Reshaping a minibinder against a bacterial azoreductase

The target, from a bacterial FMN-dependent NADH-azoreductase: MTHILIVESSPRGTESASRKLTGKLRERLEMQYPEATIIERDLVKDALPQLDQPTLKAISTKDPVEAESLKEAAYLSDQLVDELMMSDLLVIACPMWNFGIPPSLKAWIDYVVRAGKTFNYAGAG

The starting binder, a 63-residue miniprotein: MSKNEKNLKVYFIFSDGGKVYLLPFTFRIPSIIILARKLLRPLRKVKDKKVIYDEDKIIIEED

Computed backbone of the complex, before any changes:
Amino acid sequence: MTHILIVESSPRGTESASRKLTGKLRERLEMQYPEATIIERDLVKDALPQLDQPTLKAISTKDPVEAESLKEAAYLSDQLVDELMMSDLLVIACPMWNFGIPPSLKAWIDYVVRAGKTFNYAGAG
Amino acid sequence: MSKNEKNLKVYFIFSDGGKVYLLPFTFRIPSIIILARKLLRPLRKVKDKKVIYDEDKIIIEED
Repeated sequence: MTHILIVESSPRGTESASRKLTGKLRERLEMQYPEATIIERDLVKDALPQLDQPTLKAISTKDPVEAESLKEAAYLSDQLVDELMMSDLLVIACPMWNFGIPPSLKAWIDYVVRAGKTFNYAGAG
Repeated sequence: MSKNEKNLKVYFIFSDGGKVYLLPFTFRIPSIIILARKLLRPLRKVKDKKVIYDEDKIIIEED
């Protein structure tokens, strides 16, 4: 089964061309993968909370006792990481990428870049 | 290969100058930091296939 994640960060109502293309791509993916699970993460409609110190601590700790005591703070990050790691295909919609990414997309990146989950240090493959 | 490693196909969709581009990439999980670096830096050159959306058309440029 194909898992597809669509991360939308284009403004609603002001950048209709980008959202139109995202919609056309989704329709094409639905036809090509009729049994796919498609998850849409709209960062404009449902903004992620600003990453705070308890959340940062919760996602960076290596101490199992500390991790257990902070697991609620890490829950959203864990959820987003699970969505990403299950995906076979990722669509990222971003207005004006060459001039920097929107703060909402930056927040998503901060939540999903996890040592030992979504990347490994030093290419120690 | 010891793990269920997989390639992640990524499409970036962005707008510039009234046109909308689709840029395909592939990279291996768990190397997501490479994706994050691409998103945090300006894209200067694109060698991948593009889809150009212009007045309700989808245009795919070769090369």

The site centres on a target strand running from Leu89 to Pro95. Around it lie helical residues, including Leu21, Leu25, Leu84, Met85 and Ile109, and loop residues, including Met96, Phe99, Ile101 and the stretch from Lys117 to Asn120. All structures and binding outcomes here come from computation, and none has been measured.

The starting binder has no reliably predicted position on the target. Each variant makes one or more swaps in the binder and is compared with the parent sequence, meaning the best design up to that point.

After Ile33 to Pro and Ala36 to Gln, the predicted interface is more stable. The binder now settles into a definite position, with its loop residue Pro33 against target Phe119 and Gln36, in its first helix, against target Lys106 and Ile109. Proline may restrain the loop, and glutamine reaches farther than alanine, but their effects cannot be separated. This variant becomes the parent sequence.

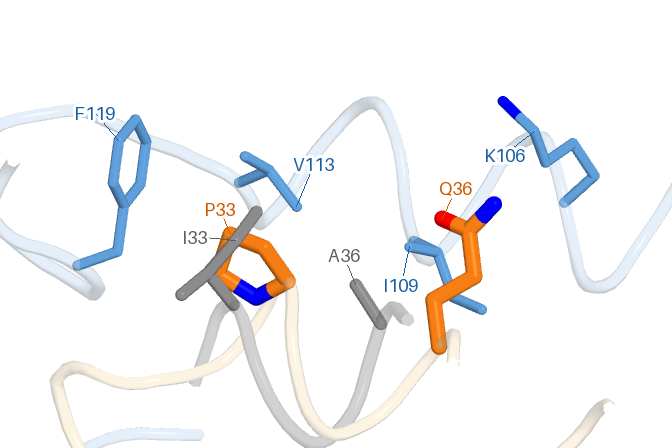
Binder Ile33 to Pro and Ala36 to Gln, with old side chains in gray, new ones in orange, and target Lys106, Ile109, Val113 and Phe119 in blue. Throughout, dashed lines are the polar contacts of just the one model drawn; the text follows the consensus of the predictions, so the two can differ.

Next comes Leu22 to Tyr, and predicted binding worsens. Leu22, on the binder's second strand, only grazes target Leu25, yet with tyrosine there the model can no longer place the binder reliably. A larger, polar-tipped ring may fit poorly in this spot. Leucine stays.

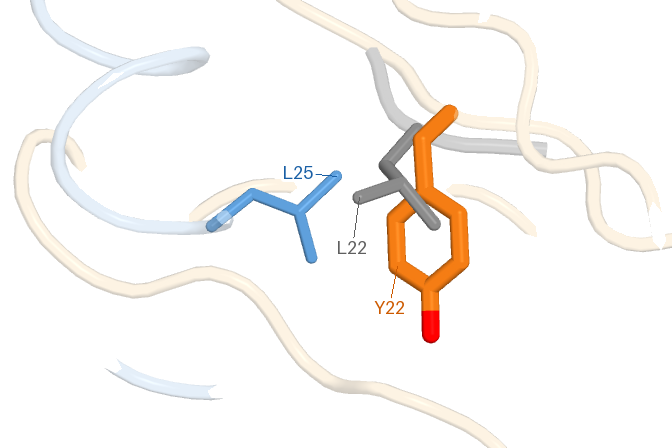
Binder Leu22 to Tyr beside target Leu25.

Were the binder to take on Lys6 to Arg, the expected result would be little change in binding. Both side chains, on the first strand, hydrogen-bond to the backbone of target Met85 and Ser87, and the variant adds a contact between binder Ile13 and target Ser18. Either long, positively charged donor seems to serve. The parent sequence keeps lysine.

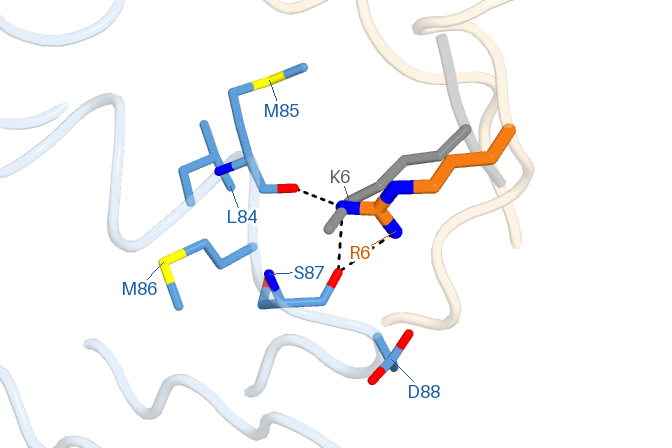
Binder Lys6 to Arg with target Leu84 through Asp88.

With Ile34 to Lys and Lys47 to Arg, the binder is predicted to bind more strongly than the parent sequence. Neither loop position 34 nor position 47, in the second helix, holds a lasting contact before or after. Elsewhere, binder Ser15 gains a backbone hydrogen bond with target Cys94 and binder Leu40 meets target Ile101, while binder Pro30 leaves target Thr118. The benefit may be indirect, through how the binder sits. Both swaps are carried forward.

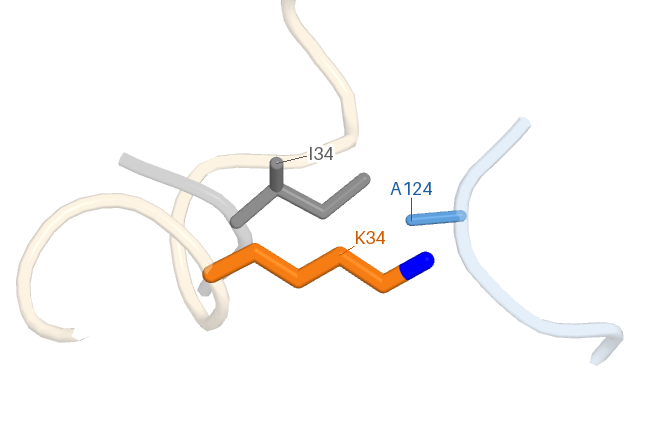
Binder Ile34 to Lys near target Ala124.

The pairing of Ile52 to Leu with Glu62 to His lowers predicted affinity. These positions, on the third strand and near the binder's end, do not engage the target in either form, and binder Pro30 even regains target Thr118. The contacts do not explain the loss, and the swaps are dropped.

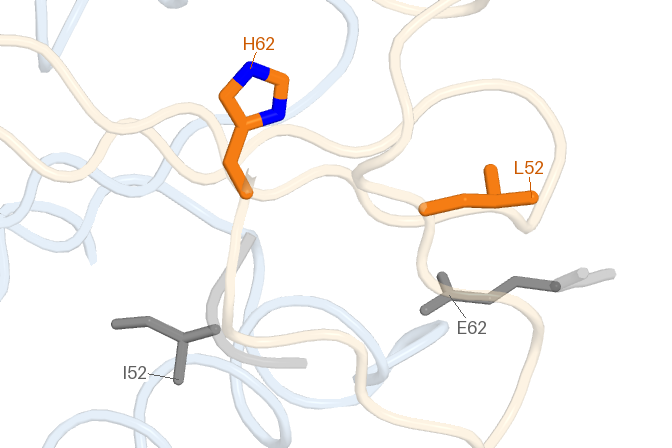
Binder Ile52 to Leu and Glu62 to His, with the old binder laid onto the new pose and no target residue near enough to draw.

What Ile29 to Leu and Leu40 to Ile do, basically, is leave predicted binding about as it was. On the second strand, Ile29 rests against target Leu84, Met85 and Thr118, whereas leucine just brushes Leu84 and Met85. Loop position 40 trades packing with target Gly100 and Ile101 for a light touch on Trp97 and Ile101, and binder Leu35 loses target Ile92. Binder Pro30 and Ser31 pick up target Thr118, the latter through a backbone hydrogen bond, which may offset these losses. The parent sequence stands.

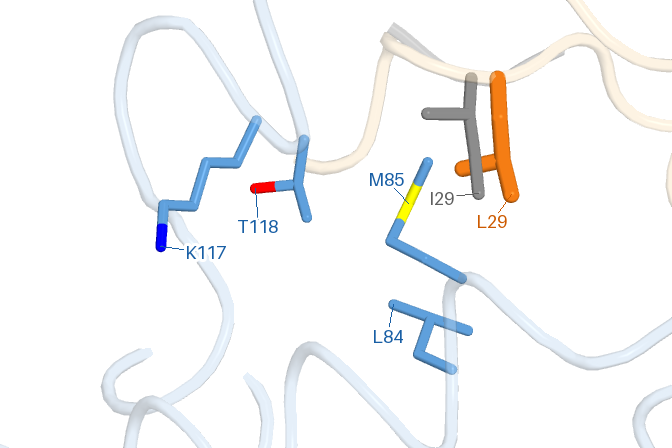
Binder Ile29 to Leu with target Leu84, Met85, Lys117 and Thr118.

Following Phe12 to Glu and Ile13 to Leu, the modelled interface is far less stable. In the parent sequence, these first-strand residues face different target surfaces: Phe12 covers Ile92, Cys94 and Trp97, while Ile13 contacts Leu21, Thr22 and Ala93 and forms backbone hydrogen bonds with Ile92 and Cys94. The variant has no dependable placement. A charge in a nonpolar patch is probably costly, and leucine favors strands less than isoleucine does, so either could contribute. Both are discarded.

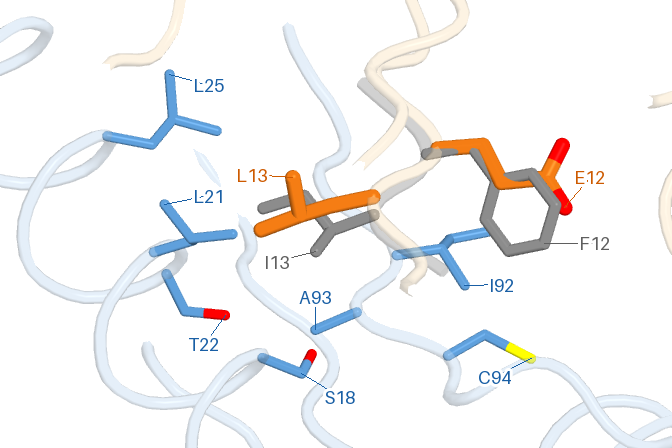
Binder Phe12 to Glu and Ile13 to Leu with target Leu21, Thr22, Ile92, Ala93 and Cys94.

For Phe12 to Ile on its own, predicted binding worsens. The contacts with target Ile92, Cys94 and Trp97 give way to an uncertain pose. Isoleucine is hydrophobic and well suited to strands, so those properties appear insufficient, and the patch probably needs the breadth of an aromatic ring. Phenylalanine stays.

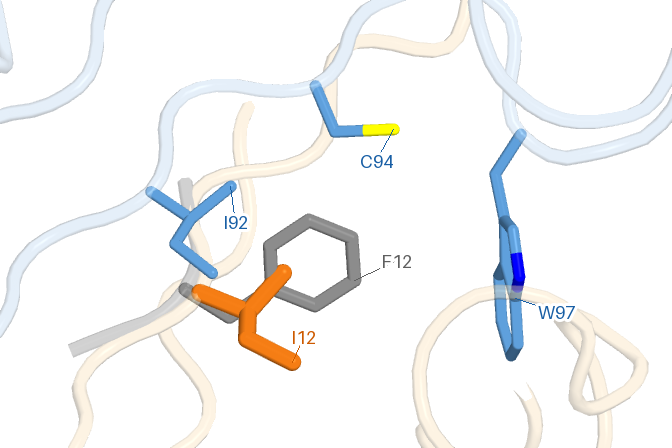
Binder Phe12 to Ile with target Ile92, Cys94 and Trp97.

Adopting Phe14 to Ile and Tyr53 to Glu would bring a predicted loss of binding. First-strand position 14 shifts from target Trp97 to Met96, which binder Asp16 also reaches. On the third strand, Tyr53 lies against target Leu21, and glutamate gives up that contact. Losing either ring could matter, and neither swap is kept.

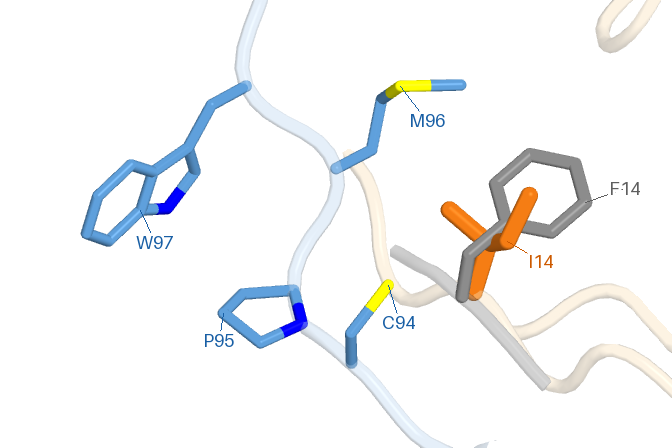
Binder Phe14 to Ile with target Cys94 through Trp97.

A variant carrying Lys6 to Leu, Leu8 to Asn and Tyr53 to Val is expected to bind far more weakly than the parent sequence. The model cannot settle on its position. Leucine's side chain cannot supply Lys6's hydrogen bonds, polar asparagine replaces a first-strand leucine nestled along target Ser87 to Leu90, and valine has less reach toward target Leu21 than tyrosine. Any of these could be responsible, and all are set aside.

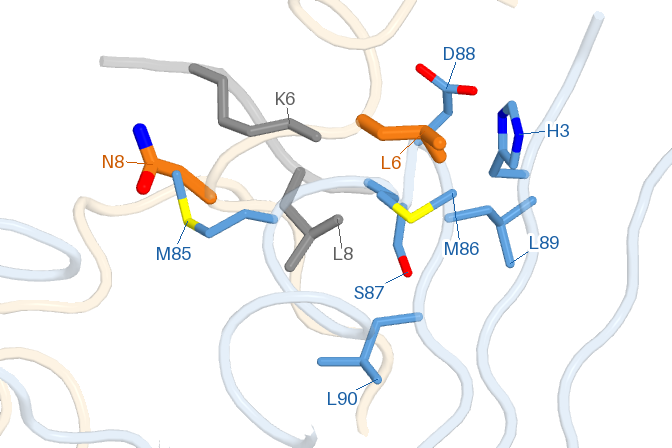
Binder Lys6 to Leu and Leu8 to Asn, with the variant laid onto the earlier design's pose, beside target Met85 through Leu90.

Combining Phe14 to Ile with Ile52 to Thr reduces computed affinity. Binder Phe14 had contacted target Trp97, Ile52 had no persistent partner, and the variant's placement is now unclear. A second loss involving isoleucine at 14 casts suspicion on that swap, although both variants altered at 52 have also fared worse. The parent sequence is unchanged.

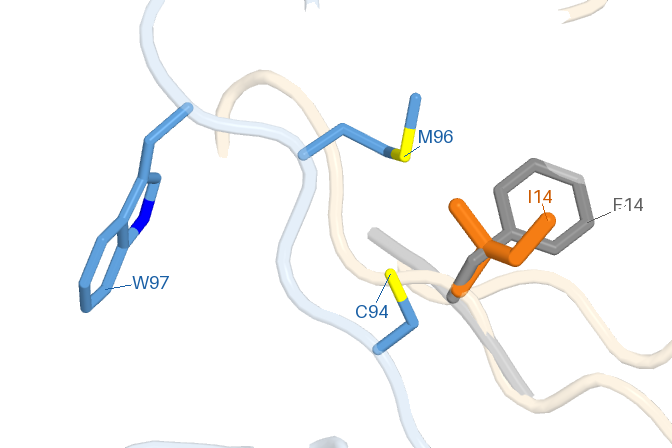
Binder Phe14 to Ile with target Cys94, Met96 and Trp97.

Swapping Pro33 to Glu leaves predicted binding essentially where it was. Glutamate lies against target Phe119 just as proline does. This loop position therefore seems tolerant, and proline's rigidity does not appear essential at this stage. Proline is retained.

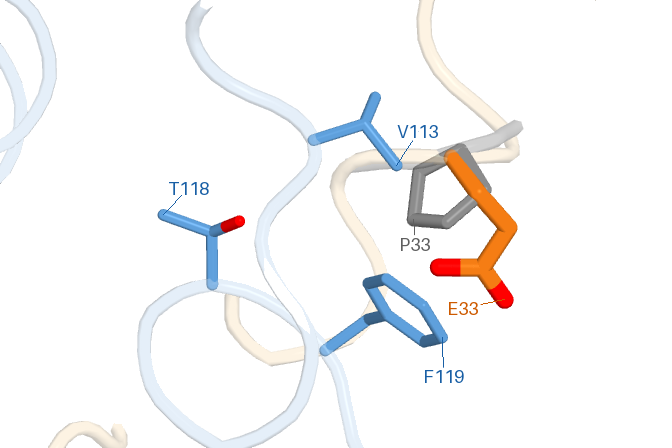
Binder Pro33 to Glu with target Val113, Thr118 and Phe119.

With Lys6 to Gln and Ile60 to Asn, the predicted interface is much less stable. No trustworthy pose remains. Glutamine can donate hydrogen bonds but lacks the charge and reach that lysine and arginine offer the backbone of target Met85 and Ser87. Ile60, on the fourth strand, had no regular target contact, but a polar replacement might disturb the binder's own fold. The cause is unresolved, and both swaps are dropped.

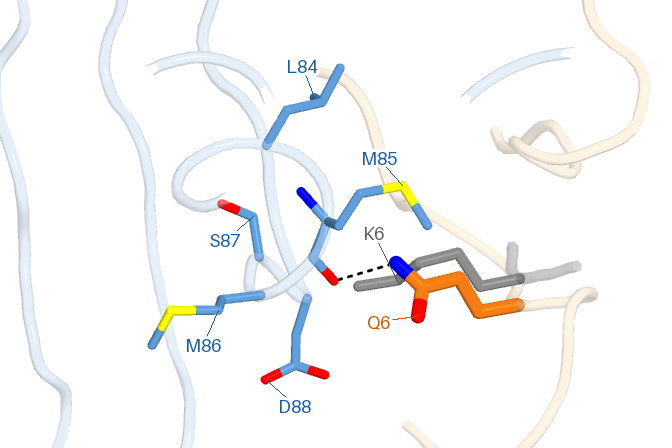
Binder Lys6 to Gln with target Leu84 through Asp88.

The next swap is Asp16 to Tyr, and predicted binding improves. At the end of the first strand, aspartate skims target Asn98, whereas tyrosine lightly touches Met96 and Phe99. A ring plausibly suits these nonpolar neighbours better than a charge, though the contact is modest. Binder Lys6 also gains a salt bridge to target Asp88, while binder Leu40 loses target Ile101. This variant becomes the parent sequence.

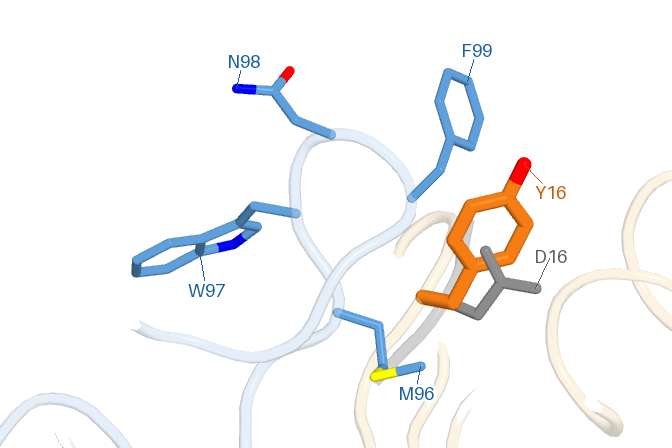
Binder Asp16 to Tyr with target Met96 through Phe99.

Introducing Leu8 to Met and Phe14 to Ile would cause a large predicted loss of binding. Methionine keeps target Ser87, Leu89 and Leu90 but exchanges Asp88 for Leu84. Position 14, which now meets target Met96 in the parent sequence, still does so as isoleucine. Elsewhere, binder Lys6 loses its salt bridge, Phe12 leaves target Cys94 and Ile29 leaves target Leu84. New contacts from binder Ile13 and Pro30 apparently do not compensate for what may be a poorer fit along the strand. Neither swap is kept.

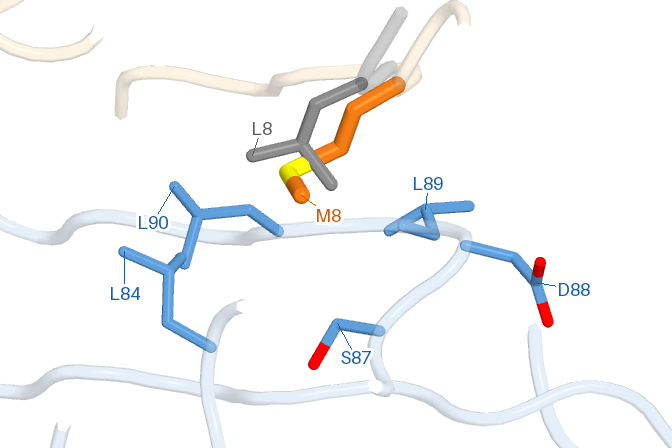
Binder Leu8 to Met with target Leu84 and Ser87 through Leu90.

Given Ile29 to Tyr and Leu43 to Phe, the binder is modelled as binding more weakly than the parent sequence. Tyrosine gives up isoleucine's contacts with target Leu84, Met85 and Thr118, perhaps because it is too bulky. In the second helix, position 43 keeps target Phe99 but loses Met96. Nearby contacts also rearrange, including a new backbone hydrogen bond from binder Ile32 to target Thr118. The parent sequence stands.

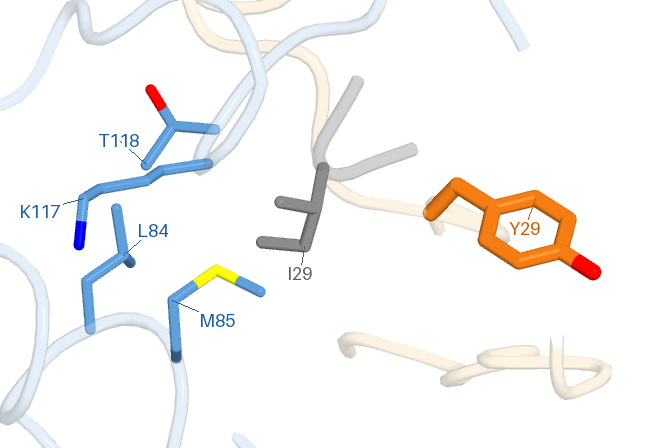
Binder Ile29 to Tyr with target Leu84, Met85, Lys117 and Thr118.

Together, Ile32 to Ser, Leu43 to Met and Glu61 to Val greatly enhance predicted affinity. Surprisingly, the swapped positions lose contact overall. Loop residue Ile32 had touched target Leu84, Val112, Val113 and Thr118, while serine only grazes Asn120. Met43 lets go of target Met96 and Phe99, and fourth-strand position 61 stays uninvolved. Binder Pro30 gains target Thr118, and Lys34 gains target Val113 and Phe119, while binder Pro33 and Leu35 lose contacts and the Lys6 salt bridge disappears. The loop may be seating differently, but the contacts do not account for so large a gain. All three swaps are carried forward, with no way to credit any one.

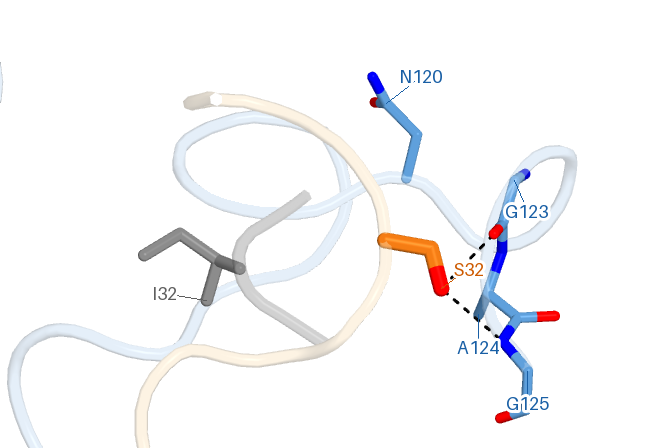
Binder Ile32 to Ser, with the old binder laid onto the new pose, near target Asn120 and Gly123 through Gly125.

What Tyr11 to Trp and Phe14 to Trp do is sharply reduce predicted binding. On the first strand, Trp11 keeps tyrosine's contacts with target Leu25, Leu89 and Val91 and its backbone hydrogen bonds with Leu90 and Ile92, and adds target Leu29. Position 14 moves from target Met96 to Trp97. Despite gains at binder Ile13 and Leu40, binder Leu8, Ile29 and Lys34 lose target Asp88, Thr118 and Val113, respectively. The larger rings may push the rest of the interface out of place. Both are discarded.

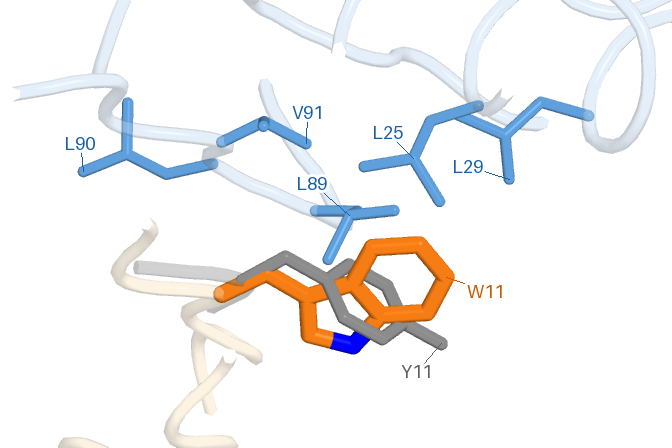
Binder Tyr11 to Trp with target Leu25, Leu29 and Leu89 through Val91.

After Pro24 to Thr and Asp63 to Asn, the computed interface is far less stable. Neither the second-strand position nor the terminal one engages the target before or after, and the only contact change is binder Tyr11 reaching target Leu29. The contacts leave this loss unexplained, and the swaps are not kept.

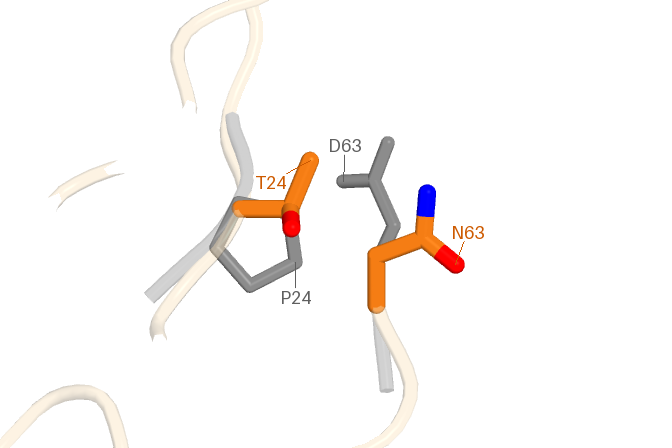
Binder Pro24 to Thr and Asp63 to Asn, with no target residue near enough to draw.

The best design overall carries Asp16 to Tyr, Ile32 to Ser, Ile33 to Pro, Ile34 to Lys, Ala36 to Gln, Leu43 to Met, Lys47 to Arg and Glu61 to Val. It is predicted to bind far better than the starting binder, with a confidently modelled interface.

Its sequence: MSKNEKNLKVYFIFSYGGKVYLLPFTFRIPSSPKLQRKLLRPMRKVRDKKVIYDEDKIIIVED

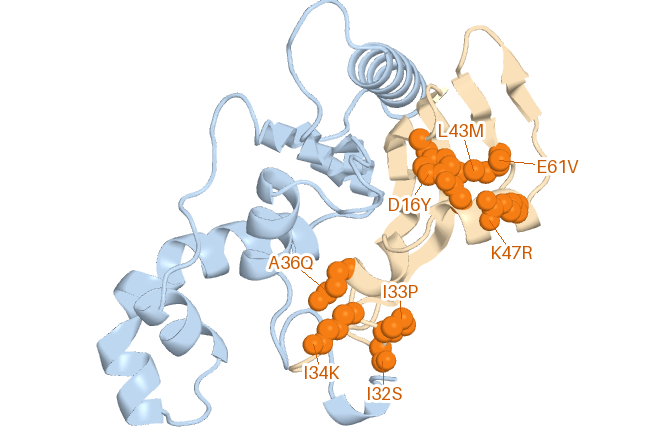
The whole final complex, with the target in pale blue, the binder in pale orange and side chains that differ from the start as orange spheres.

For this target, the predictions favor a binder strand that pairs with the target's own, with the backbones of binder Lys9, Tyr11 and Ile13 hydrogen-bonded along target Asp88 to Cys94. Closely fitting hydrophobic side chains flank that pairing. On one face, binder Tyr11 and Ile13, supported by Val20, Leu22 and Ile58, cover the target helix around Leu21 and Leu25. On the other, binder Leu8, Val10 and Phe12 meet target Leu90, Ile92 and Cys94. One end of the strand favors lysine or arginine at position 6, beside the backbone of target Met85 and Ser87. The other favors Phe14 and Tyr16, against target Met96 and Phe99.

Beyond the strand, the predictions favor an aliphatic residue at binder position 29, near target Leu84 and Met85. Binder Pro30 and Lys34 rest on the target surface formed by Val113, Thr118 and Phe119, and binder Leu35, Gln36 and Leu39 cover target Trp108, Ile109, Ile92 and Ile101. Position 33 accepted either proline or glutamate.

The clearest things to avoid, each shown by a lone swap, are replacing the ring at binder position 12 with isoleucine and putting tyrosine at 22. Combined swaps also caution against removing the charge at 6, replacing Leu8, Phe14 or Tyr53, and adding bulk at 11 or 29. Finally, extra contacts do not reliably improve predicted binding, and positions away from the target cannot be assumed free to change.